# Nanobody contacts on a Paenibacillaceae cytosolic protein

The surface this nanobody covers on its target, a cytosolic protein from Paenibacillaceae, consists of two helical stretches and the loops that follow them. One offers a pair of arginines and a phenylalanine, and the other sets a leucine and a methionine among glutamates.

Target sequence, possibly one domain of the protein: MDGINNILDVKALLRRFGIVIYMGDRLTDYEMWEEELRELYQESMIDMEEFRAAMMILQKAKRNDVDV

Starting nanobody: QVQLVESGGGLVQPGGSLRLSCAASGFTISDYLMIWVRQAPGKGPEWIAYIETSGSIHRDDSTKGRFTISRDNAKNTLYLQMTSLKPEDTALYYCARGAGGYGGRVYRGPGTQVTVSS

The two are predicted to dock like this:
Amino acid sequence: MDGINNILDVKALLRRFGIVIYMGDRLTDYEMWEEELRELYQESMIDMEEFRAAMMILQKAKRNDVDV
Amino acid sequence: QVQLVESGGGLVQPGGSLRLSCAASGFTISDYLMIWVRQAPGKGPEWIAYIETSGSIHRDDSTKGRFTISRDNAKNTLYLQMTSLKPEDTALYYCARGAGGYGGRVYRGPGTQVTVSS
């Protein structure tokens, strides 16, 4: 898998599995997306590389959440 | 109560064709994004194709033109038509229902084995 480099890529991955995307309360949304990603990985819907890349991007976004 | 049961796998020669079925119960397939995923031995899972509630189809480039997703809403069944099969297509194939809403859950079936060998 190639191309999970930013929050837009994470949104595209989630959308592929029918996961609703919110942009309202950023931290709550990021935490929910992390839970959705864990579920996808646990159910063998995404591989480890996709999972780790997406989680790293969300964790970075959470640390930088001033103007996200 | 949500249940997905795949069938149609088996042993097939290179160049052959197979149609996989995914019988759904406990929900209406046209209300959800539906997905086919495969996992080869020793490899991570790989999405193949998905069909949106609208009927719009999206396919991964790796199987471009050889695999076609479709659904029959009257039978509540999802299909994967596979042609020009190659040994590297050998994998467990499973279908999944997308989450369907905020906080919703993805469900998958146990899968059907496809083995492409001479």

Numbering is sequential along each chain and follows no antibody scheme. All structures and outcomes here are computational predictions, and none has been measured.

At the start, the binder's Leu33, Ile35, Trp47 and Tyr50 gather around target Arg16 and Phe17. Its Val37, Pro45, Tyr94, Ala96, Val106 and Arg108 surround target Met45. Each round applies its changes to the best design so far, and every change is in the binder.

## CDR1 beside target Phe17

Round 1 changes Leu33 to Gln and Ala99 to Glu. Leu33, in CDR1, rests on target Arg16 and Phe17, while Ala99, in CDR3, touches target Ile19 and shares a backbone hydrogen bond with target Phe17. The pair is predicted to be severely damaging. No reliable binding arrangement emerges, possibly because polar and charged groups are costly to bury against these nonpolar residues.

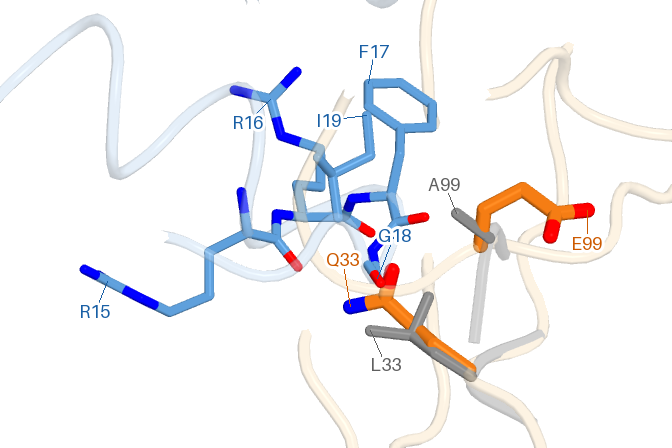
Leu33 to Gln and Ala99 to Glu, overlaid on the earlier pose, with old side chains gray, new ones orange and target residues, including Arg16, Phe17 and Ile19, blue. Each close-up shows one of several predicted models, with close polar atoms joined by dashes; only those that persist from model to model count as bonds in the text.

Round 2 changes Leu33 to Val, shortening the side chain on target Arg16 and Phe17, and Gly104 to Ile, where CDR3 grazes target Glu36. Predicted binding is much weaker, and the nanobody cannot be placed with confidence. Valine may fit poorly, or isoleucine may crowd a loop that had only glycine there.

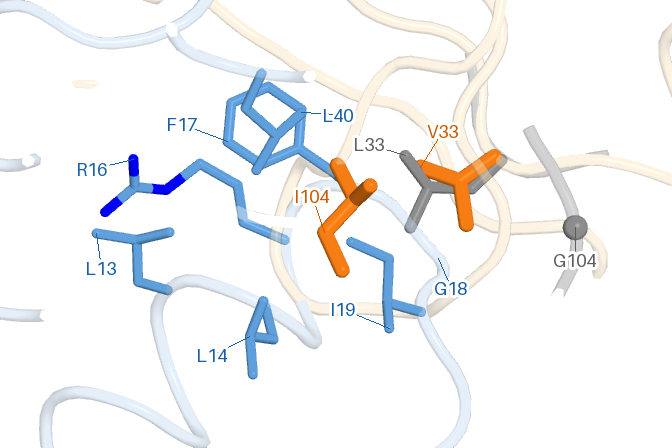
Leu33 to Val and Gly104 to Ile, overlaid on the earlier pose, with target Arg16, Phe17 and Leu40.

## CDR3 along the acidic helix

In round 3, the changes are Tyr102 to His and Arg105 to Leu. The tyrosine lies against target Tyr22 and Met32, and the arginine forms a salt bridge with target Glu39. The calculation strongly disfavors the variant and yields no dependable complex. A smaller ring and a nonpolar group beside the glutamate could each contribute.

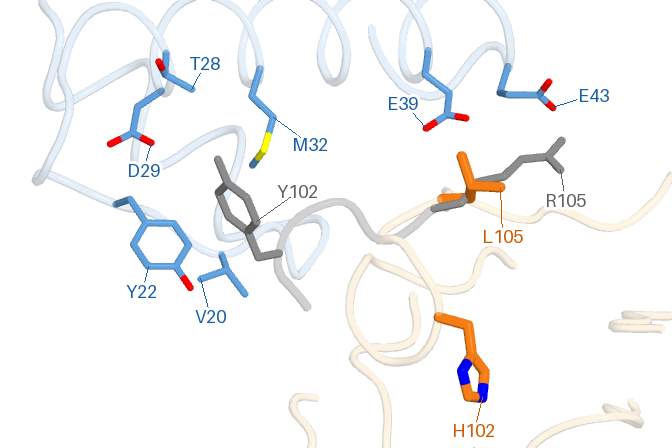
Tyr102 to His and Arg105 to Leu, superimposed on the earlier pose, with target Tyr22, Met32 and Glu39.

Round 4 changes Gly98 to Pro and Gly101 to Tyr. Both glycines make only light contact, the first with target Phe17 and the second with target Gly18 and Val20. The changes are predicted to impair binding greatly, leaving the pose uncertain. Glycine allows backbone angles that other residues, especially proline, cannot adopt, so CDR3 may lose its shape.

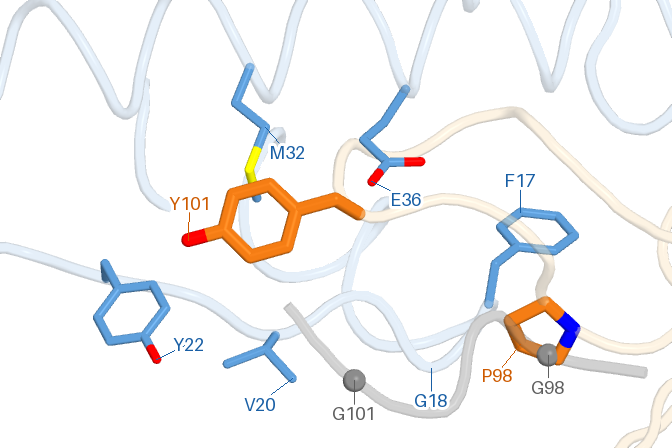
Gly98 to Pro and Gly101 to Tyr, overlaid on the earlier pose, with target Phe17, Gly18 and Val20.

Round 5 changes Arg105 to Gln, at the salt bridge to target Glu39, and Val106 to Ile, which affects a contact with target Leu40 and Met45. The pair is predicted to be advantageous and is carried forward. Gln105 only brushes target Glu39, but Ile106 lies against target Phe17, Glu39 and Leu40, and its backbone hydrogen-bonds to that glutamate. The larger side chain may fill the space between the helices well enough to outweigh the lost salt bridge.

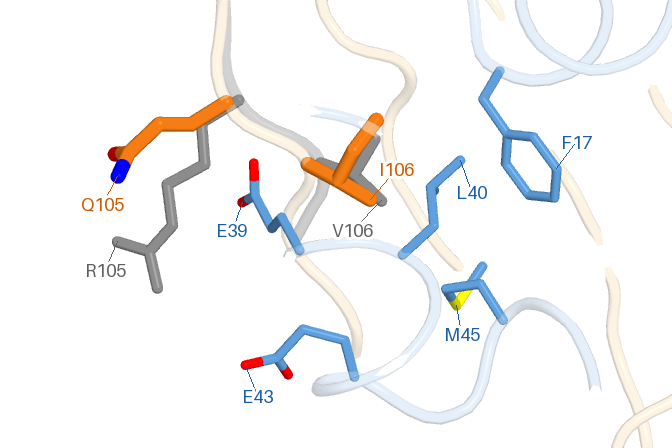
Arg105 to Gln and Val106 to Ile, with target Phe17, Glu39 and Leu40.

## The nonpolar patch around target Phe17 and Leu40

Round 6 changes Ile35 to Phe and Ala99 to Gln. Ile35 presses on target Phe17, and Ala99 bonds to that residue's backbone while touching target Ile19. Predicted binding is far weaker, with no trustworthy pose. Both replacements are larger, which suggests that room here is limited.

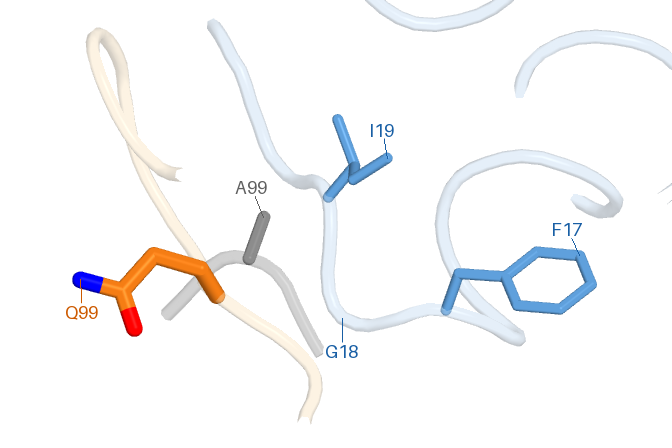
Ala99 to Gln, with target Phe17, Gly18 and Ile19.

Round 7 combines Ile57 to Lys, at a CDR2 position without lasting target contact, and Ile106 to Val, at the contact with target Phe17, Glu39 and Leu40. The calculation disfavors this combination. Lys57 finds no stable partner, while Val106 touches target Leu40 and Met45 but lacks the Phe17 contact and the hydrogen bond. That loss is the likelier cause, although an indirect effect of the lysine remains possible.

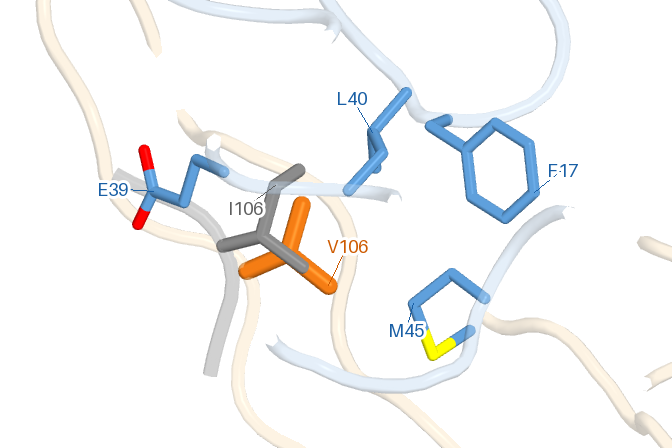
Ile106 to Val, with target Phe17, Glu39, Leu40 and Met45.

Round 8 changes Leu33 to Gln, Gly101 to Val and Ile106 to Arg. In the best design so far, Leu33 covers target Arg16 through Gly18, Gly101 shares a backbone hydrogen bond with target Gly18, and Ile106 meets target Phe17, Glu39 and Leu40. The set is predicted to be highly damaging, and no convincing complex forms. Burying arginine in the nonpolar patch is one plausible cause among the three changes.

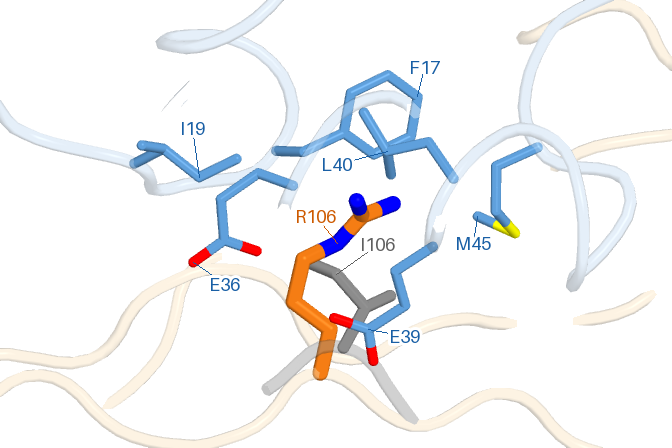
Ile106 to Arg, superimposed on the earlier pose, with target Phe17, Glu39 and Leu40.

## The CDR3 tip and its flanks

Round 9 pairs Tyr102 to Trp with Ile106 to Val. Tyr102 now touches target Met23 and Met32 and hydrogen-bonds to target Asp29, while Ile106 sits on target Phe17, Glu39 and Leu40. The pair is predicted to be tolerated, with about the same result as before, and is not kept. Trp102 spreads over target Ile21, Met23, Thr28, Asp29 and Met32, whereas Val106 retains only target Leu40. The broader ring may make up for what valine loses.

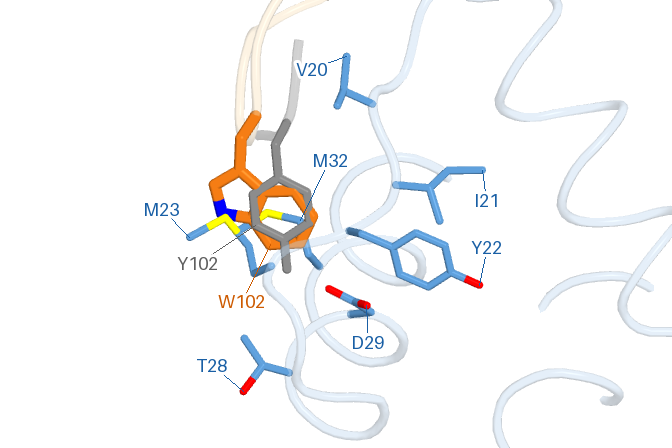
Tyr102 to Trp, with target Ile21, Met23, Asp29 and Met32.

Round 10 changes Gly100 to Arg and Tyr102 to Phe. Gly100 bonds backbone to backbone with target Gly18, and Tyr102 engages target Met23, Asp29 and Met32. Predicted binding is weaker. Arg100 merely skims target Gly18, and Phe102 rests on target Ile21, Met23 and Met32 without bonding to Asp29. The lost hydrogen bonds may cost more than is recovered by new packing, which includes Ile106 reaching target Met45.

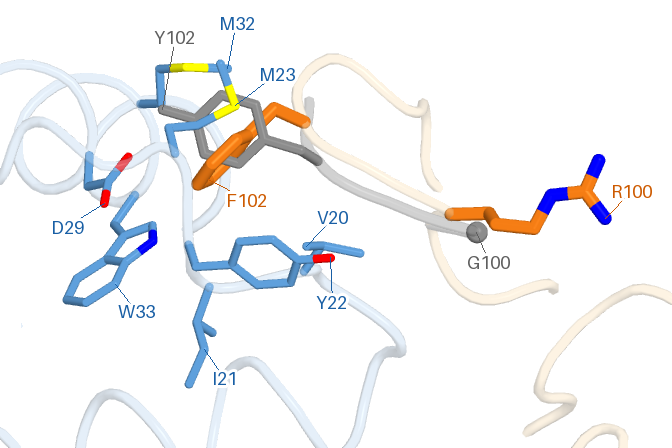
Gly100 to Arg and Tyr102 to Phe, with target Ile21, Met23, Asp29 and Met32.

Round 11 changes Ile35 to Thr, against target Phe17, and Gln105 to Leu, at the fringe of target Glu39. The variant is heavily disfavored by the calculation, and its placement is unreliable. Threonine may cover the aromatic ring poorly, and leucine offers the glutamate no polar partner.

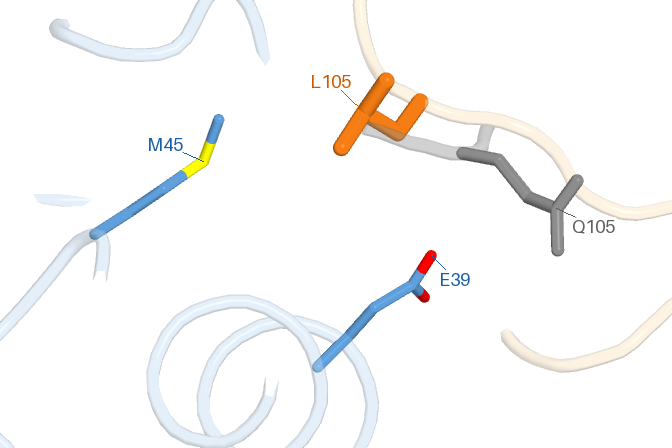
Gln105 to Leu, with target Glu39 and Met45.

Round 12 changes Gly98 to Pro, Gly101 to Tyr and Tyr102 to Gly. Gly98 grazes target Phe17, Gly101 bonds to the backbone of target Gly18, and Tyr102 meets target Met23, Asp29 and Met32. Together they are predicted to impair binding severely, with no well-defined pose. As in round 4, proline may distort the loop, and here the ring at position 102 is removed as well.

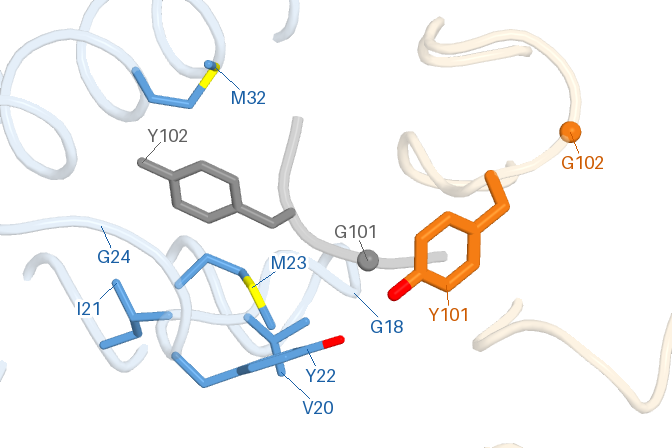
Gly101 to Tyr and Tyr102 to Gly, overlaid on the earlier pose, with target Gly18, Met23 and Met32.

## CDR1 and CDR2 facing target Arg15 and Arg16

Round 13 changes Leu33 to Thr and Tyr50 to Ala. Both old residues lean on target Arg16, and Leu33 also covers target Phe17 and Gly18. Predicted binding is much stronger, and both changes are carried forward.

Thr33 keeps target Phe17 and Gly18, while Ala50 hardly reaches target Arg16. The binder's Trp47 now hydrogen-bonds to the backbone of target Arg16 and touches target Phe17, and its Glu52 forms a salt bridge with target Arg15. Gly100 gives up its bond to target Gly18. The smaller side chains probably let the target's helix settle against neighboring binder residues, although their separate contributions are unknown.

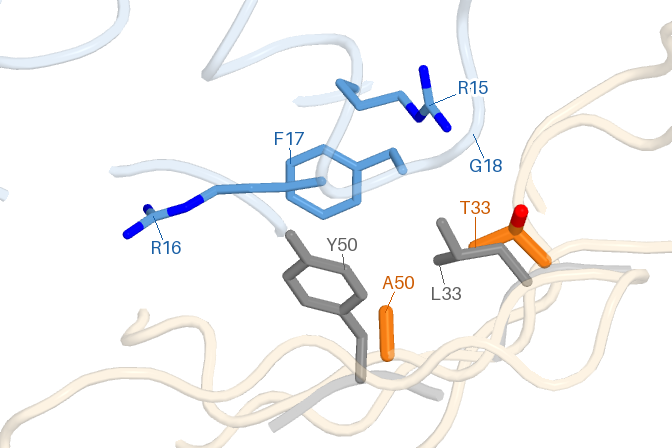
Leu33 to Thr and Tyr50 to Ala, with target Arg15 through Gly18.

Round 14 changes Thr33 to Gln, over target Phe17 and Gly18, and Ala50 to Tyr, at the edge of target Arg16. The pair is predicted to impair binding. Gln33 hydrogen-bonds to the backbone of target Arg15 and Arg16, Tyr50 returns to that Arg16, and Tyr102 gains target Met32. However, Trp47 loses both of its new contacts, and a salt bridge between binder Asp60 and target Arg16 disappears. The added bulk seems to displace better interactions than it supplies.

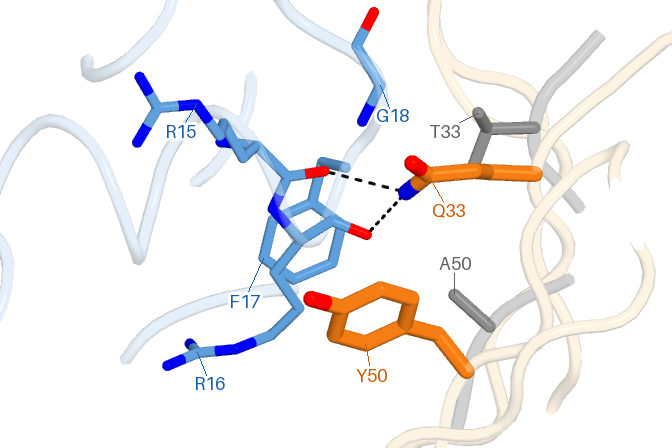
Thr33 to Gln and Ala50 to Tyr, with target Arg15 through Gly18.

Round 15 changes Thr33 to Arg, Ile35 to Phe and Gly98 to Ala. All three old residues touch target Phe17, though Gly98 does so only faintly. The combination is predicted to be very damaging and gives no credible pose. Enlarging all three probably overfills the site, and the new arginine may also repel those of the target.

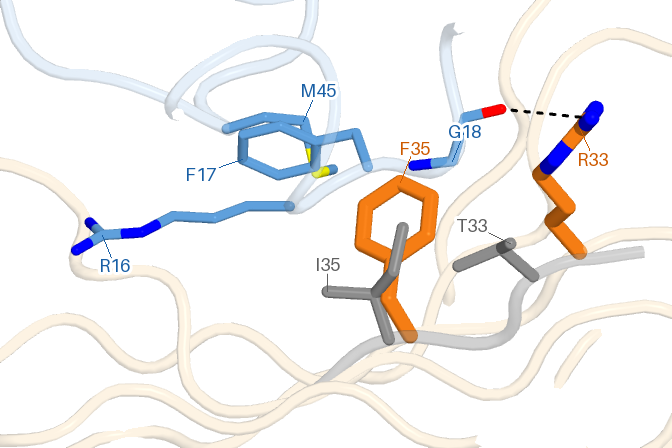
Thr33 to Arg and Ile35 to Phe, with target Arg16, Phe17, Gly18 and Met45.

## The rim of the interface

Round 16 changes His58 to Ser in CDR2, with Gly101 to Tyr and Gly104 to Ser in CDR3. None of these positions has a persistent target contact in the best design so far. The set is predicted to improve binding and is kept. Ser104 hydrogen-bonds to target Glu36 and Ile106 gains target Glu43, while Ser58 and Tyr101 make no lasting contact. The new hydrogen bond is a plausible reason, but no variant isolates it. Since Tyr101 is accommodated here, Pro98 becomes the stronger suspect in rounds 4 and 12, although the surrounding sequence differs.

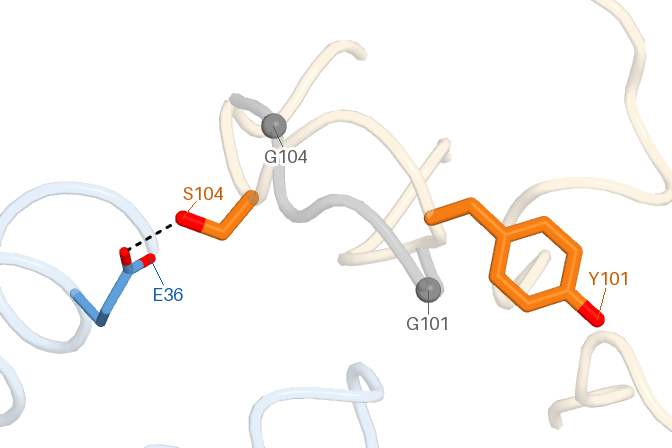
Gly104 to Ser and Gly101 to Tyr, with target Glu36.

## The whole interface

The best design overall comes from round 16 and carries Thr33, Ala50, Ser58, Tyr101, Ser104, Gln105 and Ile106. Its predicted binding is far stronger than that of the starting nanobody, and its interface is modelled with confidence.

Final nanobody: QVQLVESGGGLVQPGGSLRLSCAASGFTISDYTMIWVRQAPGKGPEWIAAIETSGSISRDDSTKGRFTISRDNAKNTLYLQMTSLKPEDTALYYCARGAGYYGSQIYRGPGTQVTVSS

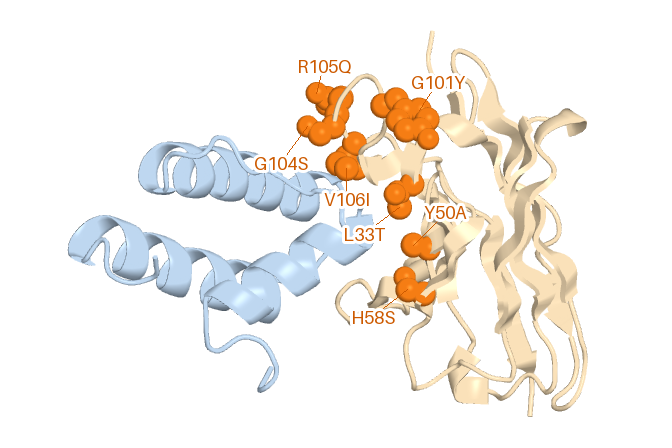
The whole final complex, with the target pale blue, the binder pale orange and side chains that differ from the start as orange spheres.

The predictions favor a binder that covers target Phe17 without crowding it, using Thr33, Ile35 and Trp47, with a small Ala99 bonding to its backbone. Small side chains at binder positions 33 and 50 together appear to let the acidic Glu52 and Asp60 pair with target Arg15 and Arg16.

Along the acidic helix, they favor a branched, nonpolar Ile106 against target Leu40 and its neighbors, and probably a small hydrogen-bond donor at position 104 for target Glu36. Binder Pro45, Tyr94, Ala96 and Arg108 enclose target Met45 in both the starting and final designs, though no round tests them.

The calculation disfavors combinations that add bulk at binder positions 33, 35 or 99, or that introduce Thr35, Pro98, Arg100, Ile104, Leu105 or Arg106. Each of these appears alongside other changes, so they are best treated as likely risks.